The target was translation initiation factor 1A from Archaea.

Target sequence: MADQDDGEQDIGRVKTPRGEQVLGIVLRKEGGGKYRVYCTDGNKRICRIPGSKKRGLWVKRDSVVLIEPWDIQGDEKGDIVESYSQAQTEWLEDRDYLDEISEFL

Starting nanobody, numbered sequentially along the chain: QVQLQESGGGLVQAGGSLRLSCKASGITVSTYDMTWYRQAPGKERELVALIYRTGSIDTVDSVKGRFTISRDNVQNTVYLEMNNLKPEDTAVYYCNADDSKGALEYWGQGTQVTVSS

Co-folded model of the target and the binder:
């Protein structure tokens, strides 16, 4: 006897920041495929979805996203490399990944 | 109180030029990211040109080489020099000041630019 149901398995794997990556929330669409993102390091960045990911990422106002800062102007620019579902966002919030952007959630 | 006041809009023939001004009070333009946006009827607002507080400049491809953003820190004013204007440049142009490290942003009321063919 022991029927264990781990109900957290339905959200899939939640990718967390590695290296210089930061999380952020999309404040608005800027046009030309670009987005203004408020990031957990306190920077607002103009971000784009790189061509290799355009078919797999949908981003709108209030999306929580993973940002790869650019090598040049990295405090000002970045690439959106992941977008999180509501369930994944809650997972991140429960583990204190989103404290710096909580006023936008 | 913070105010951004745009001026310099108007009606101009295609190929003509205009200079928009955004005079700020209550903030210092050199400590904000300053942006010109535009919005045509029935379209979403889009970024046109941005001068970061660092002095770096971004300009969208559709106006590159025709529009130049600049900042005068003595006059506390941001400009958009618009040359070789085209009918598709017709829009309301807005000035925006964005705190690069927080939630603060401010908007002007907009100035109409109309480019006739």
């Amino acid at each position: 006897m022991a029927d264990q149901d781990d109900g957290e398995q339905d959200i899939g794997r939640v990718k967390t920041p590695r290296g210089e990556q930061v999380l952020g929330i999309v404040l608005r669409k800027e046009g030309g495929g670009k987005y203004r993102v408020y990031c957990t390091d306190g920077n607002k960045r103009i971000c784009r979805i790189p061509g290799s990911k355009k078919r797999g990422l949908w981003v709108k106002r209030d999306s929580v996203v993973l940002i790869e800062p650019w090598d040049i102007q990295g405090d000002e620019k970045g690439d959106i490399v992941e977008s999180y579902s509501q369930a994944q966002t809650e997972w991140l919030e429960d583990r204190d990944y989103l404290d710096e952007i909580s006023e936008f959630l | 109180q913070v105010q951004l006041q745009e001026s310099g809009g108007g009606l101009v023939q295609a190929g003509g030029s205009l200079r928009l001004s955004c005079k700020a009070s209550g903030i210092t333009v050199s400590t904000y990211d300053m942006t010109w946006y535009r919005q045509a009827p029935g379209k979403e607002r889009e970024l046109v040109a941005l001068i970061y507080r660092t002095g770096s400049i971004d300009t969208v491809d559709s106006v590159k080489g025709r529009f130049t953003i600049s900042r005068d820190n003595v006059q506390n004013t941001v400009y958009l020099e618009m040359n070789n204007l085209k009918p598709e440049d017709t829009a309301v142009y807005y000035c925006n000041a964005d705190d690069s490290k927080g939630a603060l942003e401010y908007w002007g009321q907009g100035t109409q630019v109309t480019v006739s063919s």

All structures and effects on binding described here were computed, and none was measured in an experiment.

Against the target, the D58Y/K101R form was predicted to perform better than the starting design. In CDR2, D58 had formed a salt bridge with target K77, whereas Y58 rested against both K77 and I46. In CDR3, K101 had hydrogen-bonded to target N43, while R101 formed a salt bridge with E103 on a target helix. Binder D33 and T35 also engaged target K44 and R36, respectively, although a few contacts elsewhere disappeared. Neither mutation could be credited alone, and both were carried into the template, the best design so far and the basis for further mutations.

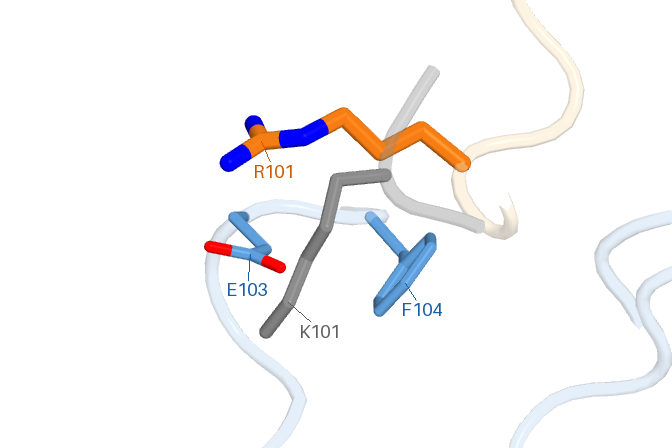
K101R near target E103 and F104, with the old binder laid onto the new pose, the old side chain gray, the new one orange and target residues blue. Here and below, any dashes link polar atoms that lie close in one sampled model; the text goes by what most predictions agree on, which may be fewer bonds.

D98E had a favorable predicted effect and joined the template. In the previous template, this CDR3 aspartate had formed a salt bridge only with target R28. Glutamate reached R28, R36 and K44, and binder R101 added a salt bridge to target E100. The extra methylene probably helped the same negative charge reach across this basic cluster on the target's strands.

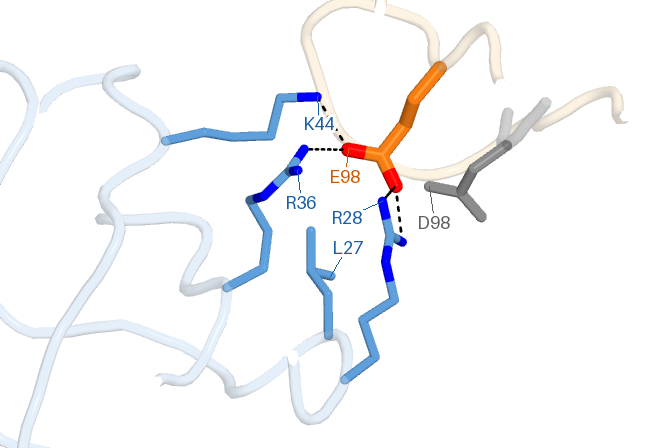
D98E with target L27, R28, R36 and K44.

Variant R101Y/G102Y showed a large loss in predicted affinity. In the template, R101 lay against target Y38 and hydrogen-bonded to it, bonded to the backbone of E100, and formed salt bridges with E100 and E103. Binder G102 only grazed target L27, K44 and F104. The variant could not be placed reliably on the target, so its contacts were unknown. Lost charge and added bulk were both plausible causes.

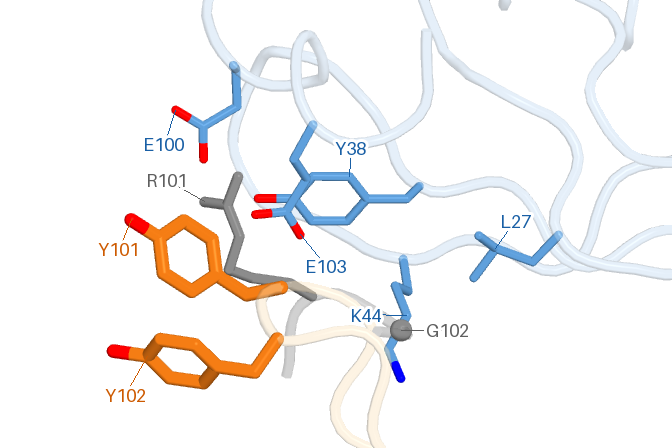
R101Y/G102Y laid onto the earlier design's pose, with target L27, Y38, K44, E100 and E103.

D99E/R101Y likely made a far poorer binder than the template. At CDR3 position 99, glutamate kept the backbone hydrogen bond that aspartate had made to target K44. Y101, however, merely brushed target Y38 and G42, with none of arginine's salt bridges. Binder D33 switched from target K44 to R36, and binder T35 lost its bond to R36. The contacts pointed toward R101Y as the main cost, without clearing D99E.

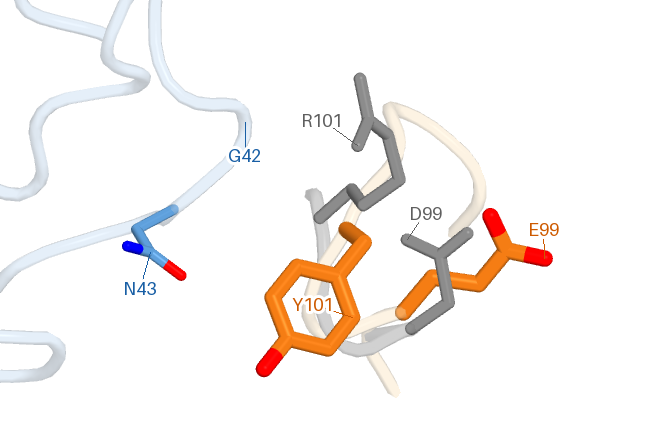
D99E/R101Y near target G42 and N43, with the old binder laid onto the new pose.

Y58F/E105D was predicted to bind about as tightly as the template, which was retained. F58 preserved tyrosine's contacts with target I46 and K77 and also touched K34. In CDR3, D105 kept glutamate's salt bridge with target R28. Barring effects that cancelled, this suggested that the hydroxyl at 58 and the longer side chain at 105 were both dispensable.

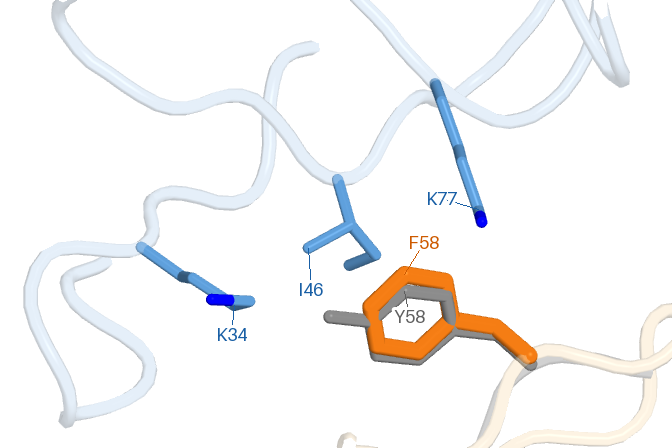
Y58F with target K34, I46 and K77.

The Y52W/G102L form performed worse than the template in the predictions. In CDR2, Y52 had lain against target K44 and E76 and hydrogen-bonded to the K44 backbone. W52 kept that bond and lay against I46 and E76. L102 made a backbone hydrogen bond to target K44, but binder D33 again exchanged K44 for R36, and T35 lost its hydrogen bond. This pair alone could not show which mutation had disturbed those CDR1 residues.

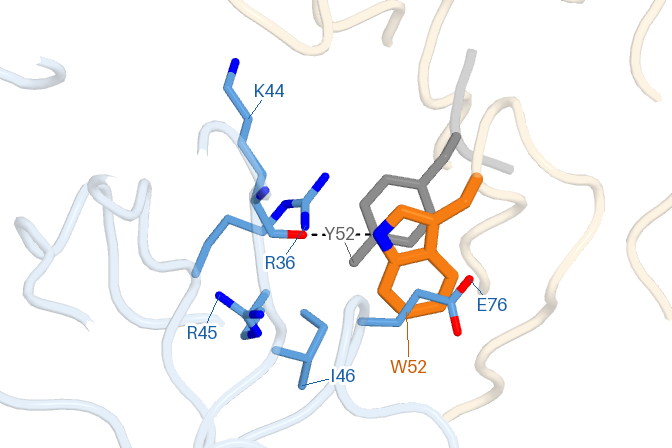
Y52W with target R36, K44, R45, I46 and E76.

The computed effect of R101H was unfavorable. Histidine still touched and hydrogen-bonded to target Y38, but it lost all of arginine's interactions with target E100 and E103. Binder Y37, in the framework, also lost a hydrogen bond to target R28. Being shorter and mostly uncharged, histidine was probably a poor partner for the two glutamates.

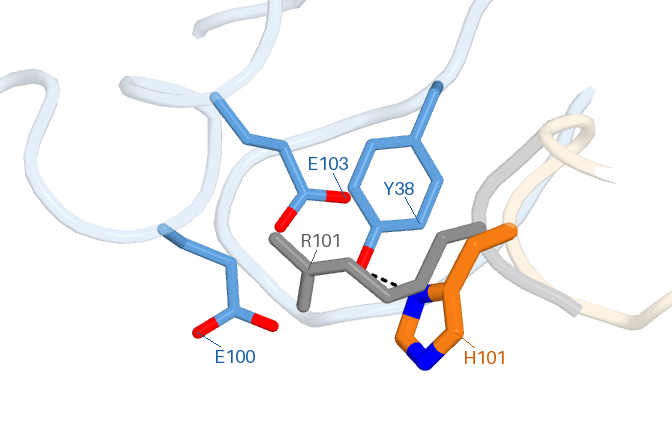
R101H with target Y38, E100 and E103.

Variant R101E gave a steep drop in predicted affinity. Glutamate stayed against target Y38, but it gave up arginine's hydrogen bonds and salt bridges and brought a negative charge close to target E103. The bond from binder T35 to target R36 was also lost. Replacing attraction with repulsion probably explained why this variant fared worse than the histidine one.

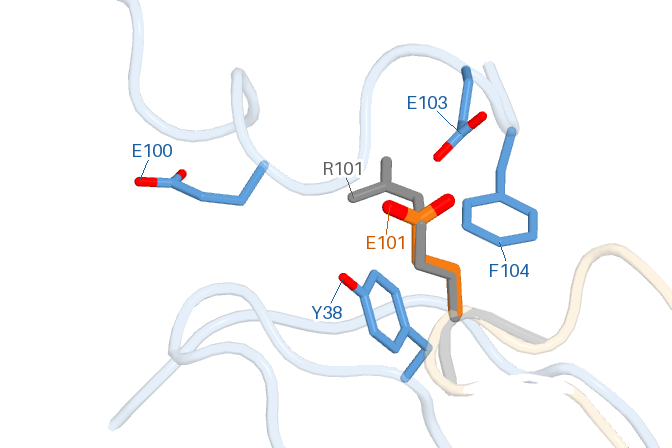
R101E with target Y38, E100, E103 and F104.

With D33N, the binder was expected to be far poorer than the template. D33, in CDR1, had sat against target K44 and formed a salt bridge with it. No dependable model of the variant complex emerged. Because asparagine is nearly the same size as aspartate but neutral, the result suggested that the charge mattered here, beside target K44 and R36.

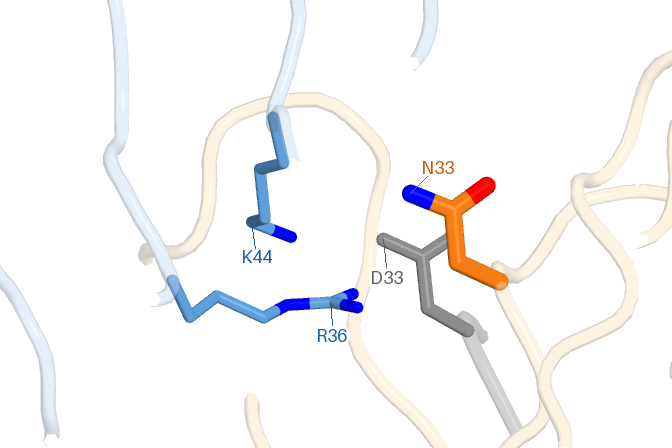
D33N with target R36 and K44.

Y52F/R101K was modelled as a looser binder than the template. F52 retained contact with target E76 but lost tyrosine's contact with K44 and its hydrogen bond to the K44 backbone. K101 kept both salt bridges and stayed against target Y38, yet lacked arginine's hydrogen bonds to Y38 and the E100 backbone. Each mutation removed hydrogen bonding, so either could have contributed.

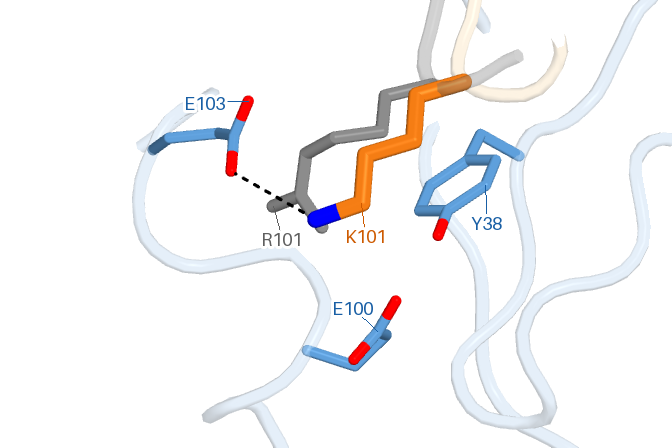
R101K with target Y38, E100 and E103.

Against the target, the D33Q/Y52D form was predicted to perform far worse than the template, and its position on the target was uncertain. Q33 removed the charge that had paired with target K44. D52 replaced the ring that had covered target K44 and E76 with a small acid, potentially repelled by E76. The result agreed with D33N but did not separate the two mutations.

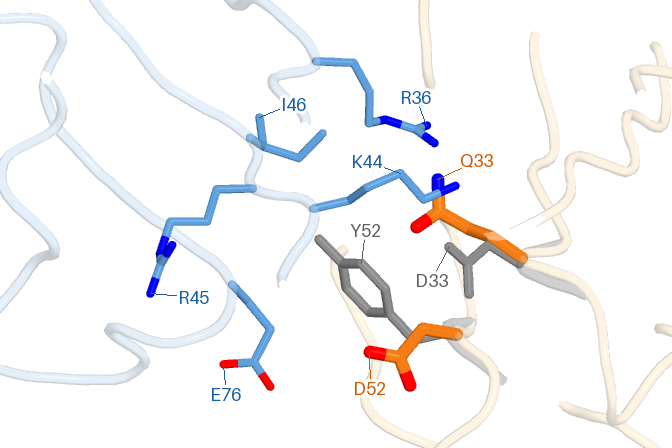
D33Q/Y52D laid onto the earlier design's pose, with target R36, K44, R45, I46 and E76.

L50E was strongly unfavorable in the prediction. In CDR2, L50 had nestled against target R36 and I46, while the glutamate variant yielded no trustworthy binding geometry. Although an acid might seem a good match for R36, burying a charge beside the hydrophobic I46 probably cost more than any pairing could return.

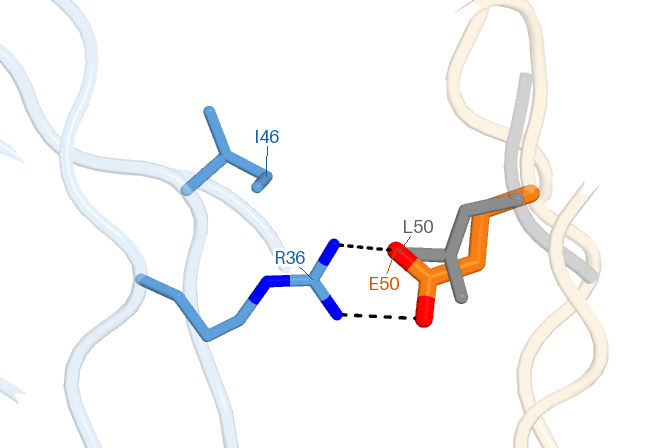
L50E with target R36 and I46.

Variant L50M showed a loss in predicted affinity, though a smaller one than L50E. Methionine maintained leucine's contact with target R36 but no longer met I46. Hydrophobic character alone thus seemed insufficient, and leucine's branched shape probably fitted the two target residues better.

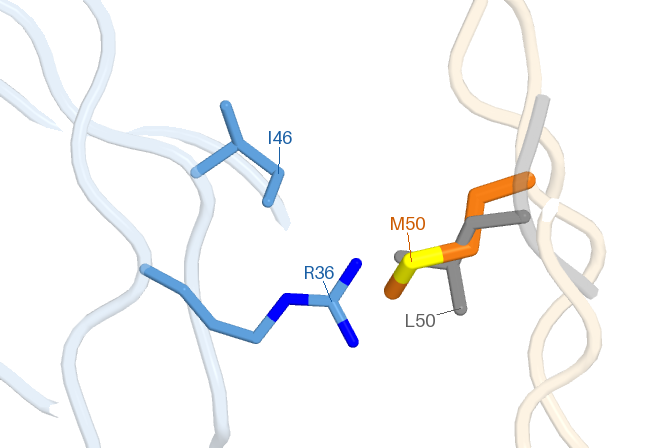
L50M with target R36 and I46.

G102M likely produced a much poorer binder than the template. Methionine pressed against target L27, K44 and F104, which glycine had only skimmed. Meanwhile, binder T35 lost its hydrogen bond to target R36, R101 lost its bond to the target E100 backbone, and D33 lay less closely against target K44. Filling this space apparently disturbed more valuable interactions, perhaps because CDR3 needed glycine's small size or backbone freedom.

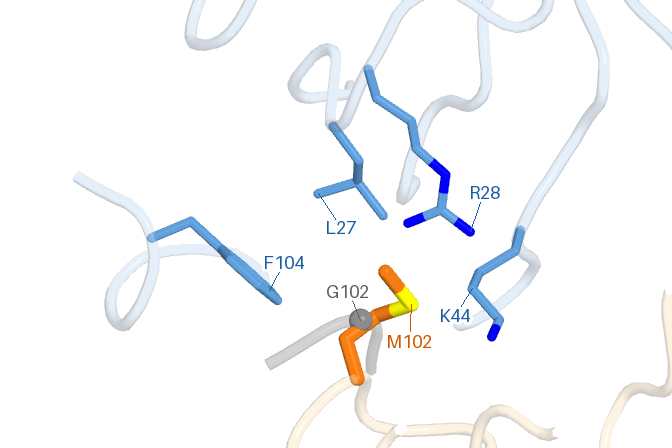
G102M with target L27, R28, K44 and F104.

Y52W on its own was predicted to bind more tightly than the template and was carried forward. Tryptophan gave up tyrosine's hydrogen bond to the target K44 backbone but spread across K44, R45, I46 and E76. The broader ring contact probably outweighed the lost bond, and an unfavorable approach between binder K64 and target K77 also disappeared. This result implicated G102L in the earlier decline of Y52W/G102L.

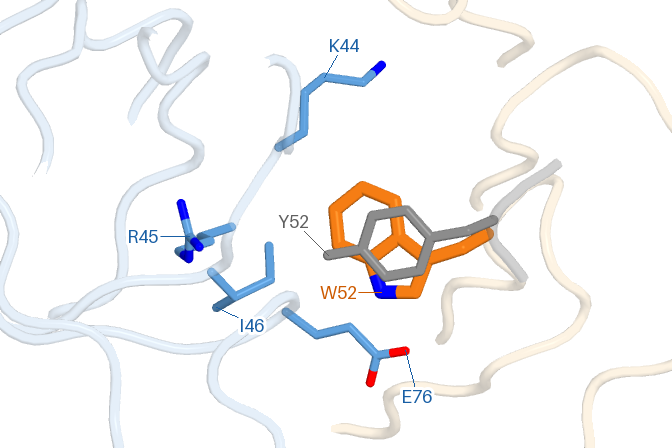
Y52W with target K44, R45, I46 and E76.

The R101Y form performed far worse in the predictions than the new template. Tyrosine lay against target Y38 and F104 and hydrogen-bonded to E103, but arginine's two salt bridges and its bonds to Y38 and the E100 backbone were gone. Aromatic contact did not appear to substitute for positive charge, consistent with both earlier double mutants containing R101Y.

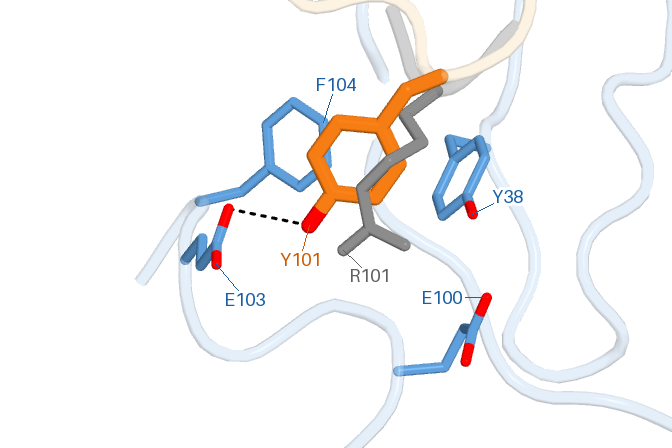
R101Y with target Y38, E100, E103 and F104.

S56N/G102D had a strongly unfavorable computed effect. In CDR2, N56 kept serine's hydrogen bond to target E76 and made closer contact with it, while D102 gained a backbone hydrogen bond to target K44. However, binder D33 shifted from target K44 to R36, T35 lost its bond to R36, and framework L47 lost its backbone pairing with target E30. The other results at 102 made G102D the likelier cause, although it was not isolated.

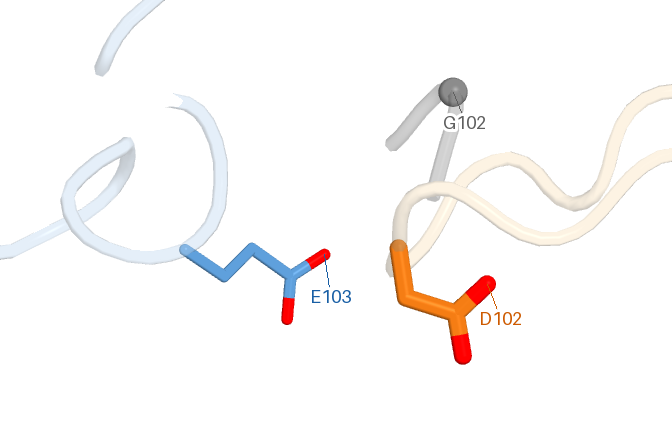
G102D near target E103, with the old binder laid onto the new pose.

The best design overall carried Y52W/D58Y/D98E/K101R. It was predicted to bind far better than the starting nanobody, with a confidently modelled interface.

Final sequence: QVQLQESGGGLVQAGGSLRLSCKASGITVSTYDMTWYRQAPGKERELVALIWRTGSIYTVDSVKGRFTISRDNVQNTVYLEMNNLKPEDTAVYYCNAEDSRGALEYWGQGTQVTVSS

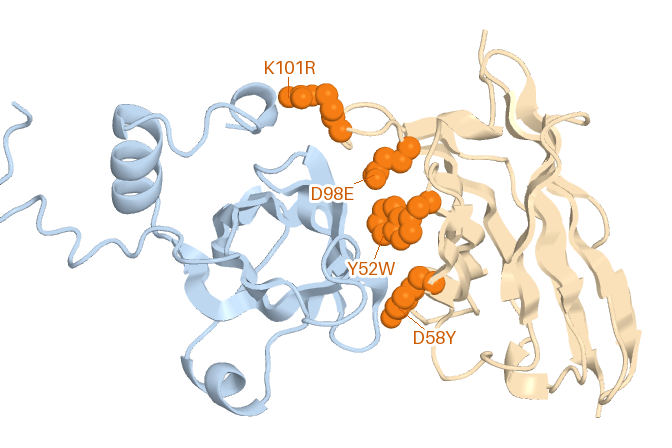
The whole final complex, with the target pale blue, the binder pale orange and side chains that differ from the start as orange spheres.

Overall, the predictions favored a binder that matched two oppositely charged regions of the target. The basic cluster of target R28, R36 and K44 was best served by binder D33 and E98, with either acid at 105. Target E100 and E103, together with Y38, favored arginine at binder position 101. Around target I46, the preferred binder side chains were leucine at 50, tryptophan at 52 and an aromatic ring at 58. Supporting hydrogen bonds ran from binder Y37 and L47 to target E30, from S56 to E76, from the D99 backbone to K44, and from T35 to R36.

The predictions argued against neutralizing binder position 33, placing an acid or methionine at 50, removing or reversing the charge at 101, and replacing glycine at 102. Added contacts were not enough when they came at the expense of this network, and every variant that lost the bond from binder T35 to target R36 was predicted to bind more weakly.